# Side chain by side chain: a minibinder for a phage helix-turn-helix protein

The target was an HTH_XRE domain-containing protein from an uncultured Caudovirales phage, possibly just one domain of it. Its site was a largely hydrophobic surface of helices and loops, edged with polar residues.

Target sequence: MLEPCVNHMTSFLGNNVNALRMPHYERRLLVAKRMKDARQDSGLTQRDIAQYLHIGQATYYRMEKAETEPSAVQLATLSGLYGLSVLWLLGMPNFVVNAARH

The starting minibinder met this site mainly through its first and third helices.

Starting sequence: EEEEEEEEEFAEFLFNALKELLESFGLKDEEKIDEAVEKIKKNPNLSVVELVEIMKKLVIELLAKKQ

Predicted complex (target, then binder):
Amino acid sequence: MLEPCVNHMTSFLGNNVNALRMPHYERRLLVAKRMKDARQDSGLTQRDIAQYLHIGQATYYRMEKAETEPSAVQLATLSGLYGLSVLWLLGMPNFVVNAARH
Amino acid sequence: EEEEEEEEEFAEFLFNALKELLESFGLKDEEKIDEAVEKIKKNPNLSVVELVEIMKKLVIELLAKKQ
């Protein structure tokens, strides 16, 4: 029986506020990391994503290195491709919870 | 034409994302979401930083109203 009480619900608002207050440089790094993780989990190459977004591979590579940022439209496009919440990609609060974790 | 259709798809996507964001704080306000979507639509090259700032302002404004 899992102990109930380190459950995320009791600190839910506090965690949401922390995600909201994340410094921009930290968010750039998080977005880049999540873009990379999502791409790798999908089995796609950087070239594949660059072609999907209609940009150069070097341009996409820089986004994954956090040297540049994607536009809001580009993130929305990737959110749709991967089936992930754009809020999750941004490190913003969201309701996507993997309650069915085994 | 195609540009208008892409803007409508982006607008619908934004609406749903902002609705999810507000629900994370226990908030609902479709009128304010529509206002934010319109602001974002007018700047299609909006950066992540600018998008996040609009999202933050929306949440803070509604939390202050809720009191």
């Amino acid at each position: 029986m899992l102990e109930p009480c380190v459950n995320h619900m009791t600190s839910f608002l506090g965690n949401n506020v922390n995600a909201l207050r994340m410094p921009h440089y930290e968010r750039r790094l998080l977005v880049a990391k999540r873009m990379k993780d999502a791409r790798q989990d999908s089995g796609l190459t950087q070239r594949d994503i660059a072609q999907y977004l209609h940009i150069g591979q070097a341009t996409y590579y820089r986004m994954e290195k956090a040297e540049t940022e994607p536009s809001a439209v580009q993130l929305a496009t990737l959110s749709g491709l991967y089936g992930l919440s754009v809020l999750w990609l941004l490190g913003m609060p969201n309701f996507v919870v993997n309650a069915a974790r085994h | 034409e195609e540009e208008e259709e892409e803007e409508e798809e982006f607008a619908e996507f934004l609406f749903n994302a902002l609705k999810e964001l507000l629900e994370s704080f226990g908030l609902k306000d479709e009128e304010k979401i529509d206002e934010a979507v319109e602001k974002i639509k007018k700047n299609p090259n909006l950066s992540v930083v600018e998008l996040v700032e609009i999202m933050k302002k929306l949440v803070i404004e509604l939390l202050a109203k809720k009191q």

Every structure and binding outcome here was predicted, with no affinity measurements behind it. Each design was compared with the best so far, called the reference. Replacements are always in the binder, and the contact partners named are the target's.

## E20→Q and E38→Q

Binder E20 hydrogen-bonded to target S85 and the F95 backbone and lay against L87 and N94; E38 had no steady partner. The modelled interaction stayed about the same. Q20 only grazed S85 and L87, and Q38 remained free, suggesting those hydrogen bonds were dispensable.

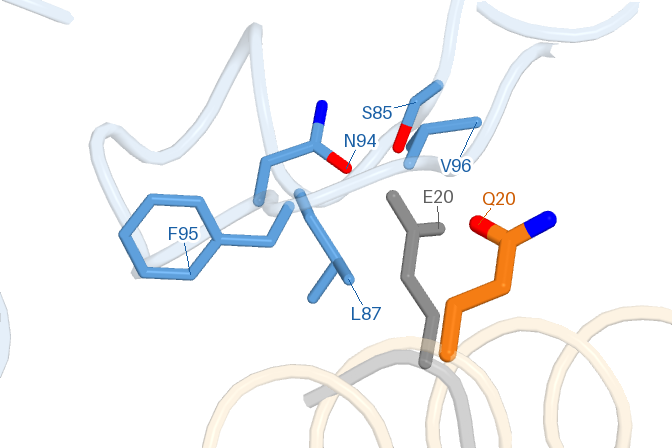
E20→Q near target S85, L87, N94 and F95, with the old side chain gray, the new one orange and target residues blue. Throughout, dashed lines are the polar contacts of just the one model drawn; only those that persist from model to model count as bonds in the text.

## E9→R

Binder E9, in the first helix, had no lasting target contact. Reversing its charge left the modelled interaction essentially unchanged, probably because R9 found no partner either.

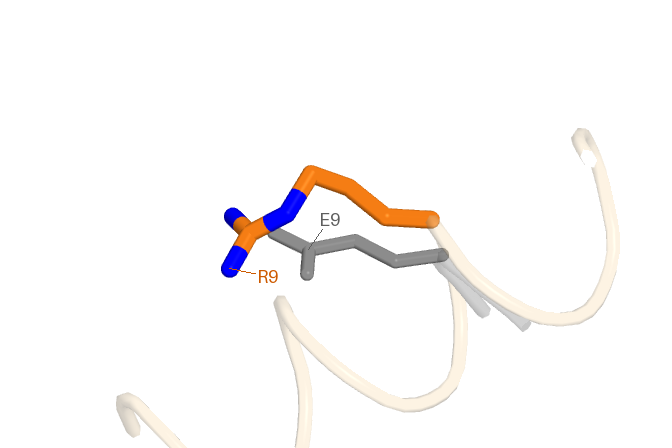
E9→R, with no target residue close enough to draw.

## V49→T

In the third helix, binder V49 rested on target H24 and hydrogen-bonded through its backbone to E69. The modelled interaction got stronger, and this design became the reference. T49 kept both contacts and added hydrogen bonds to H24 and E69, while binder S47 also bonded to E69. Threonine offers valine's shape with a hydroxyl, which likely suited these polar neighbours.

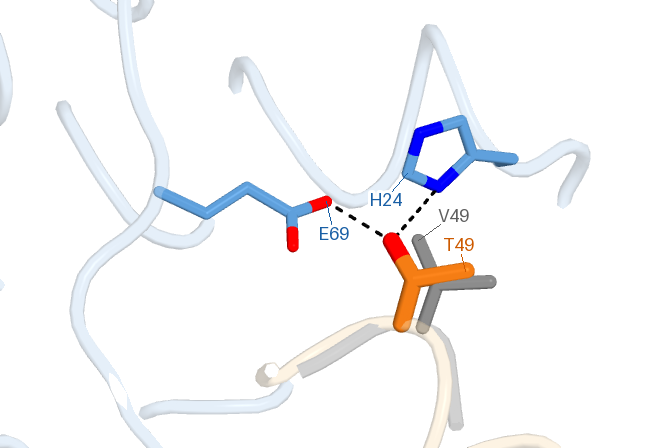
V49→T beside target H24 and E69.

## F13→I and V48→I

Binder F13 lay on target A76, S79 and V86, and V48 on P70 and L90. Together the replacements strengthened the modelled interaction and were carried forward. I13 retained only A76, while I48 added V31, E69, L75 and a backbone hydrogen bond with P70. Fuller packing at position 48 may have helped, though neither replacement was tried alone.

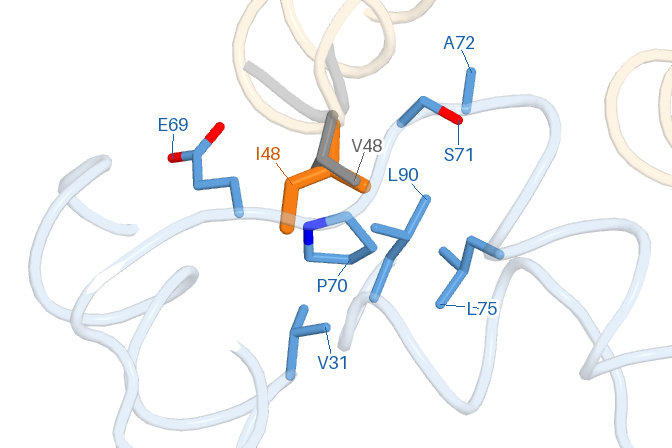
V48→I among target V31, E69, P70, L75 and L90.

## E20→D and L51→G

In the reference, binder E20 leaned on target F95 and L51 on A72. The modelled interaction became far weaker, and the complex could not be placed with confidence. Glycine removes a packing side chain and tends to destabilize helices, a plausible cause, but the shorter aspartate may have contributed.

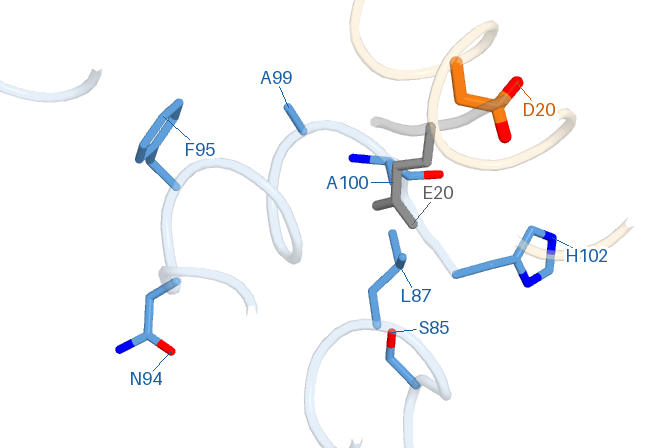
E20→D near target S85, L87, N94 and F95.

## S24→M and S47→Y

Binder S24 made a backbone hydrogen bond to target N16, and loop residue S47 bonded to E69. A much weaker modelled interaction followed. M24 settled against F95 and Y47 against E69, but both hydrogen bonds vanished, as did binder L21's contact with P93 and M55's with M92. The extra bulk may have disturbed the fit.

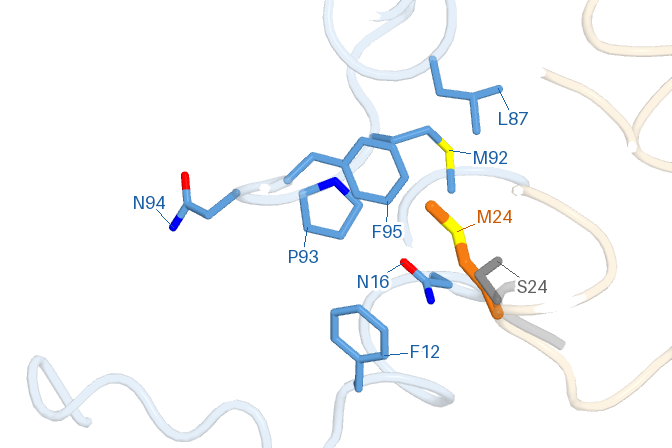
S24→M near target N16, P93 and F95.

## E1→Q and F10→A

Binder E1 had no steady contact, whereas F10 touched target V73. This pair made the modelled interaction stronger and joined the reference. Q1 stayed free, and A10 merely brushed V73, A76 and T77. The contacts did not explain the gain, though the aromatic ring was evidently unnecessary.

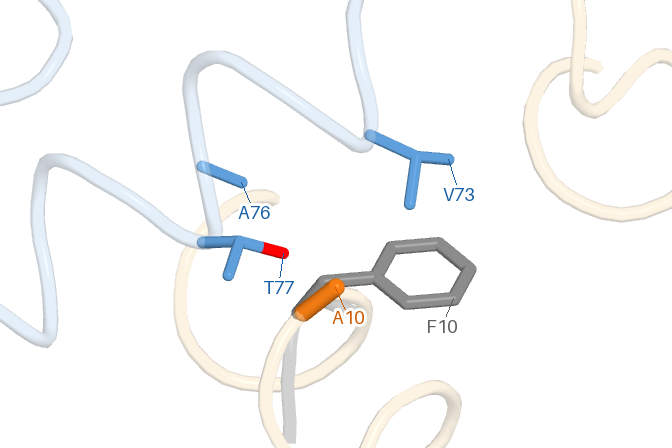
F10→A beside target V73, A76 and T77.

## E9→R and I48→Q

Binder E9 still had no partner; I48 sat among target V31, E69, P70, L75 and L90, its backbone bonded to P70. The modelled interaction grew stronger, and both replacements were kept. Q48 preserved all those contacts, while R9 made none. Since E9→R alone had changed little earlier, glutamine was the likelier contributor. Its amide might suit a partly polar pocket, but no added contact showed why.

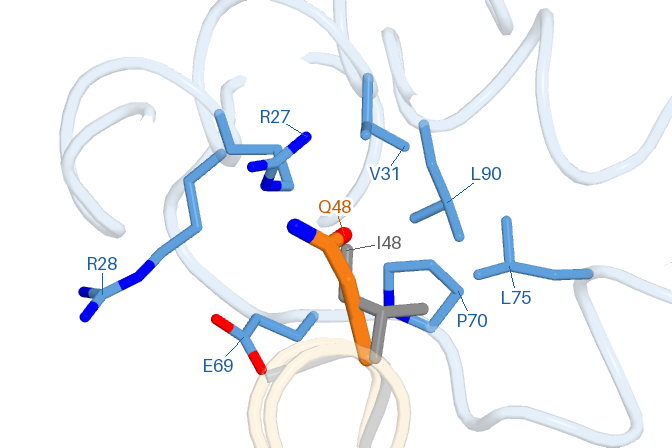
I48→Q among target R27, V31, E69, P70, L75 and L90.

## A17→I and E20→S

Binder A17 nestled against target V86 and L87, and E20 hydrogen-bonded to S85. Here the modelled interaction weakened sharply. The binder shifted: I17 still touched V86 and L87, but S20 moved to A100, and binder L21 left L87 and M92. Branched isoleucine may have crowded a tight spot, although its effect was not separated from serine's.

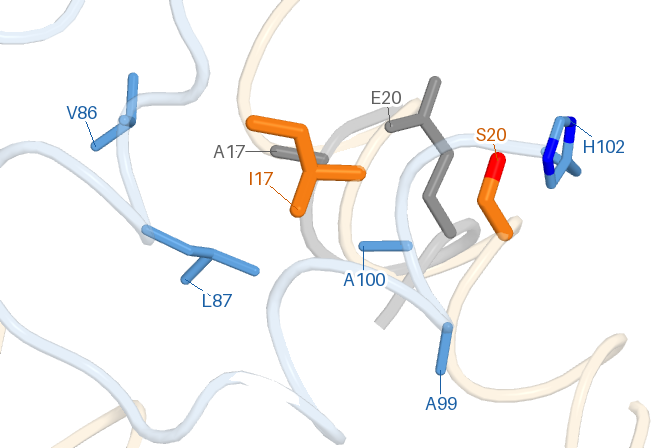
A17→I and E20→S near target V86, L87 and A100, with the old binder laid onto the new pose.

## E6→M and E7→Q

Binder E6 only skimmed target H54, and E7 had no stable contact. Little changed in the modelled interaction, so the reference stood. M6 grazed Y52, L53, H54 and T77, and Q7 grazed V73, probably too lightly to matter.

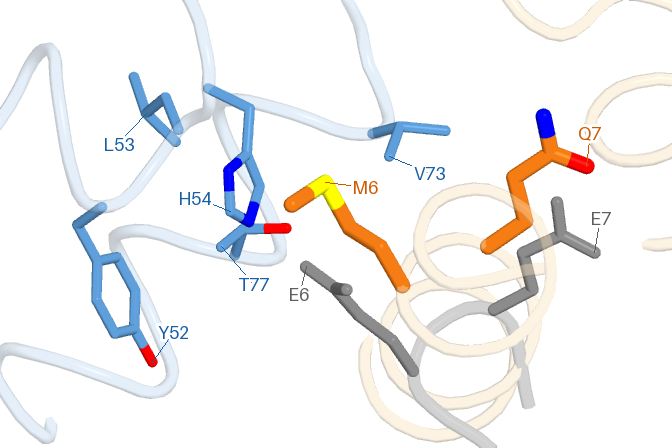
E6→M and E7→Q near target Y52, L53, H54, V73 and T77.

## Q48→R

Binder Q48 occupied the pocket formed by target V31, E69, P70, L75 and L90. With arginine there, the modelled interaction got weaker. R48 formed a salt bridge with E69 but also came close to target R27, and binder L21, S24 and F25 each lost a contact. Repulsion between the positive charges may have outweighed the salt bridge.

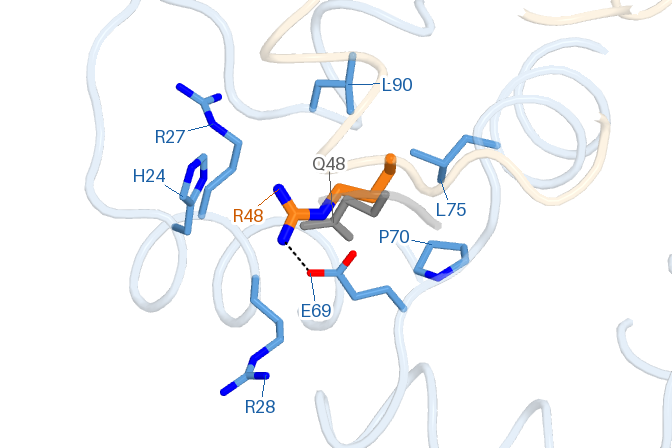
Q48→R near target R27, E69, P70, L75 and L90.

## E6→Q and S24→N

Binder E6 brushed target H54, while S24 touched P93 and bonded through its backbone to N16. The modelled interaction held roughly steady. Q6 remained peripheral; N24 lay on P93 and F95 and bonded to the P93 backbone instead of N16, perhaps an even trade.

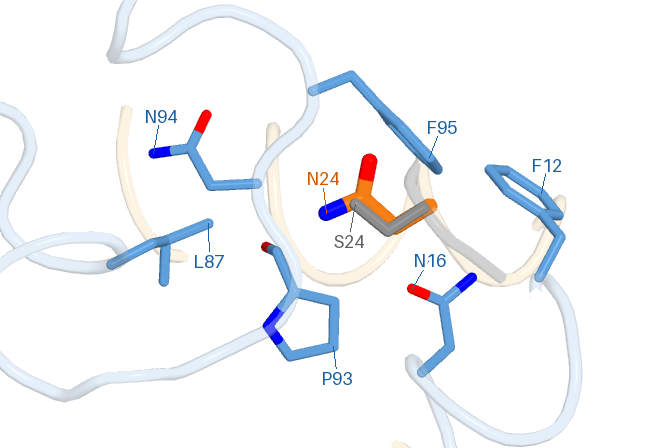
S24→N near target N16, P93 and F95.

## E6→Q and E20→Q

Binder E6 had its glancing contact with target H54, and E20 its hydrogen bond to S85. Neutralizing both made no clear difference to the modelled interaction. Q6 just reached T77, and Q20 lightly touched L87 and F95. Again, the S85 bond appeared optional.

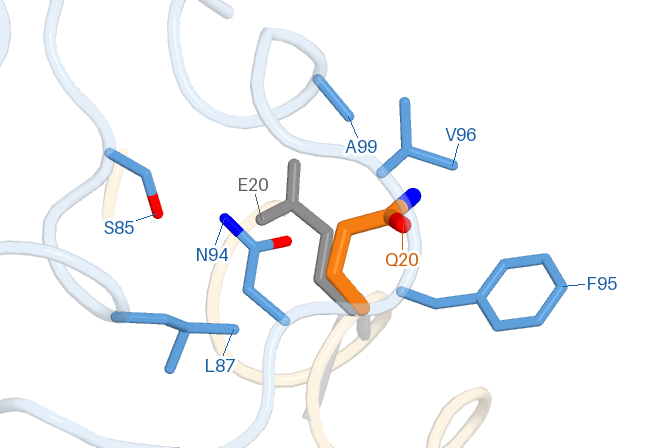
E20→Q near target S85, L87 and F95.

## N45→Q and Q48→R

Binder loop residue N45 grazed target S71, and Q48 filled its pocket beside P70. The modelled interaction came out far weaker. Q45 still grazed S71, while R48 again paired with E69 and approached R27. Repulsion probably contributed, but the contacts did not explain why the loss exceeded that with arginine alone.

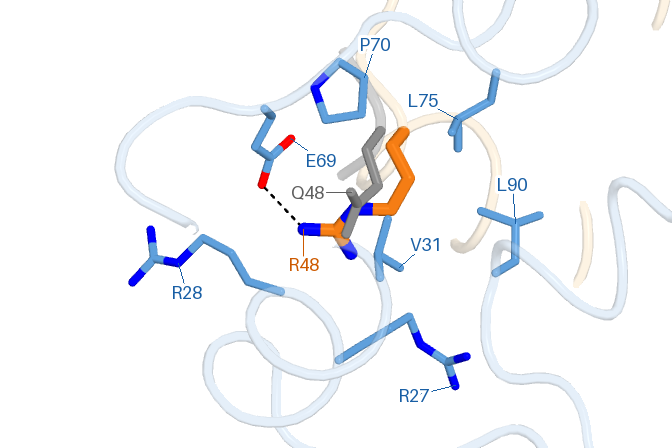
Q48→R among target R27, V31, E69, P70 and L90.

## V52→Q

Binder V52 fitted against target H24, R27 and L90. This single replacement greatly weakened the modelled interaction and left no reliable binding pose. A longer, polar side chain probably could not fit where compact valine had.

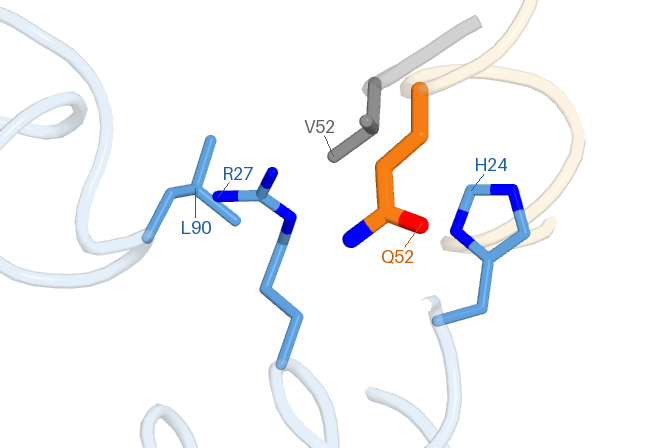
V52→Q near target H24, R27 and L90, with the variant laid onto the earlier design's pose.

## A17→E and M55→F

Binder A17 contacted target V86 and L87, and M55 spanned L87, L90 and M92. The result was a weaker modelled interaction. E17 gained hydrogen bonds to S85 and the V86 and L87 backbones, but F55 missed L90. Either partly burying a charge or swapping flexible methionine for a rigid ring could have been costly.

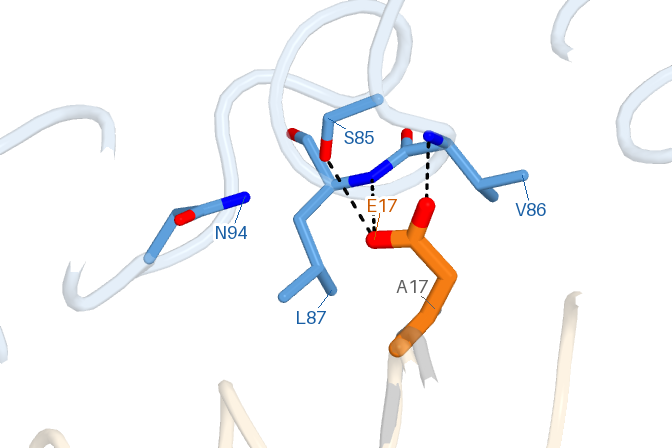
A17→E beside target S85, V86 and L87.

## F25→V and L46→T

Binder F25 covered target N16, L20 and P93, and L46 shared a backbone hydrogen bond with A72. The modelled interaction was about as strong as before. V25 only brushed L13 and V17, while T46 kept the backbone bond and also rested on A72. The ring may have been dispensable, or the two effects may have cancelled.

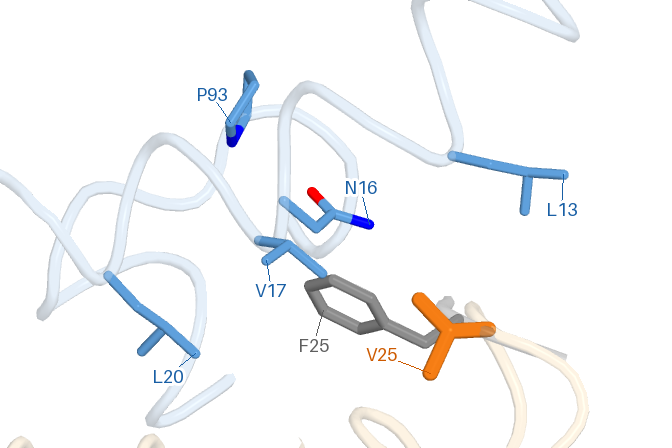
F25→V near target L13, N16, V17, L20 and P93.

## L14→F and F25→Y

Binder L14 sat on target A76, and F25 on N16, L20 and P93. These replacements left the modelled interaction much weaker. The binder moved, bringing F14 to L13, L20 and F95, while Y25 hydrogen-bonded to R27 and the L90 backbone. The original arrangement may have lacked room for the new ring or the hydroxyl.

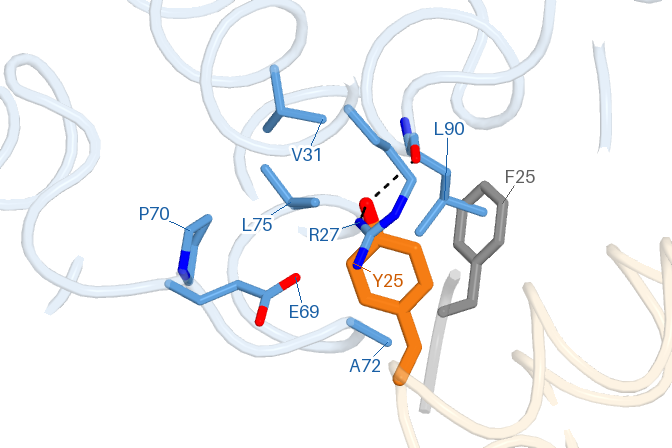
F25→Y near target R27, A72 and L90, with the old binder laid onto the new pose.

## The final design

The best design emerged from E9→R with I48→Q. In all, it carried E1→Q, E9→R, F10→A, F13→I, V48→Q and V49→T. Its modelled interaction was far stronger than the starting design's, and its interface was predicted with confidence.

Final sequence: QEEEEEEERAAEILFNALKELLESFGLKDEEKIDEAVEKIKKNPNLSQTELVEIMKKLVIELLAKKQ

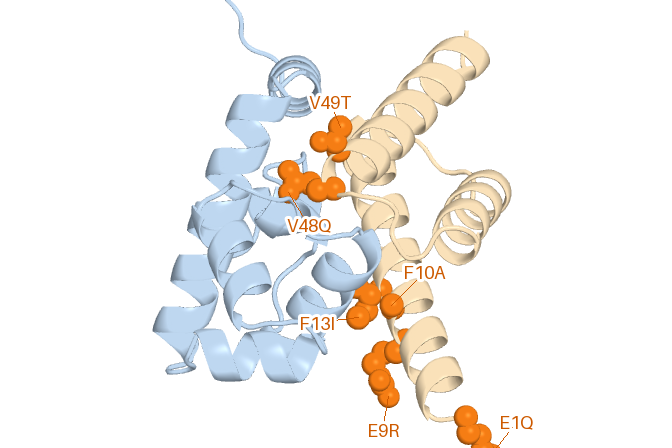
The whole final complex, with the target pale blue, the binder pale orange and side chains that differ from the start as orange spheres.

## What this target wants

The predictions favored a hydrophobic face with mostly modest side chains. In the first helix, binder I13 and L14 met target A76, A17 met V86 and L87, and L21 met L87, M92 and P93. In the third, binder L51 covered target A72, compact V52 fitted H24, R27 and L90, and flexible M55 spanned L87, L90 and M92.

Near target E69, they favored neutral polar residues: glutamine at binder position 48 and threonine at 49. Backbone hydrogen bonds from binder positions 46 and 48 to target A72 and P70 completed that edge. Binder positions 6, 7, 9 and 38 appeared tolerant, and position 20 accepted glutamate or glutamine.

The clearest things to avoid were arginine at binder position 48, beside target R27, and glutamine at 52. Glycine at 51, larger residues at 14, 17, 47 or 55, methionine at 24, tyrosine at 25 and shorter residues at 20 also accompanied weaker predicted binding, but only in paired replacements, so their individual costs remained uncertain.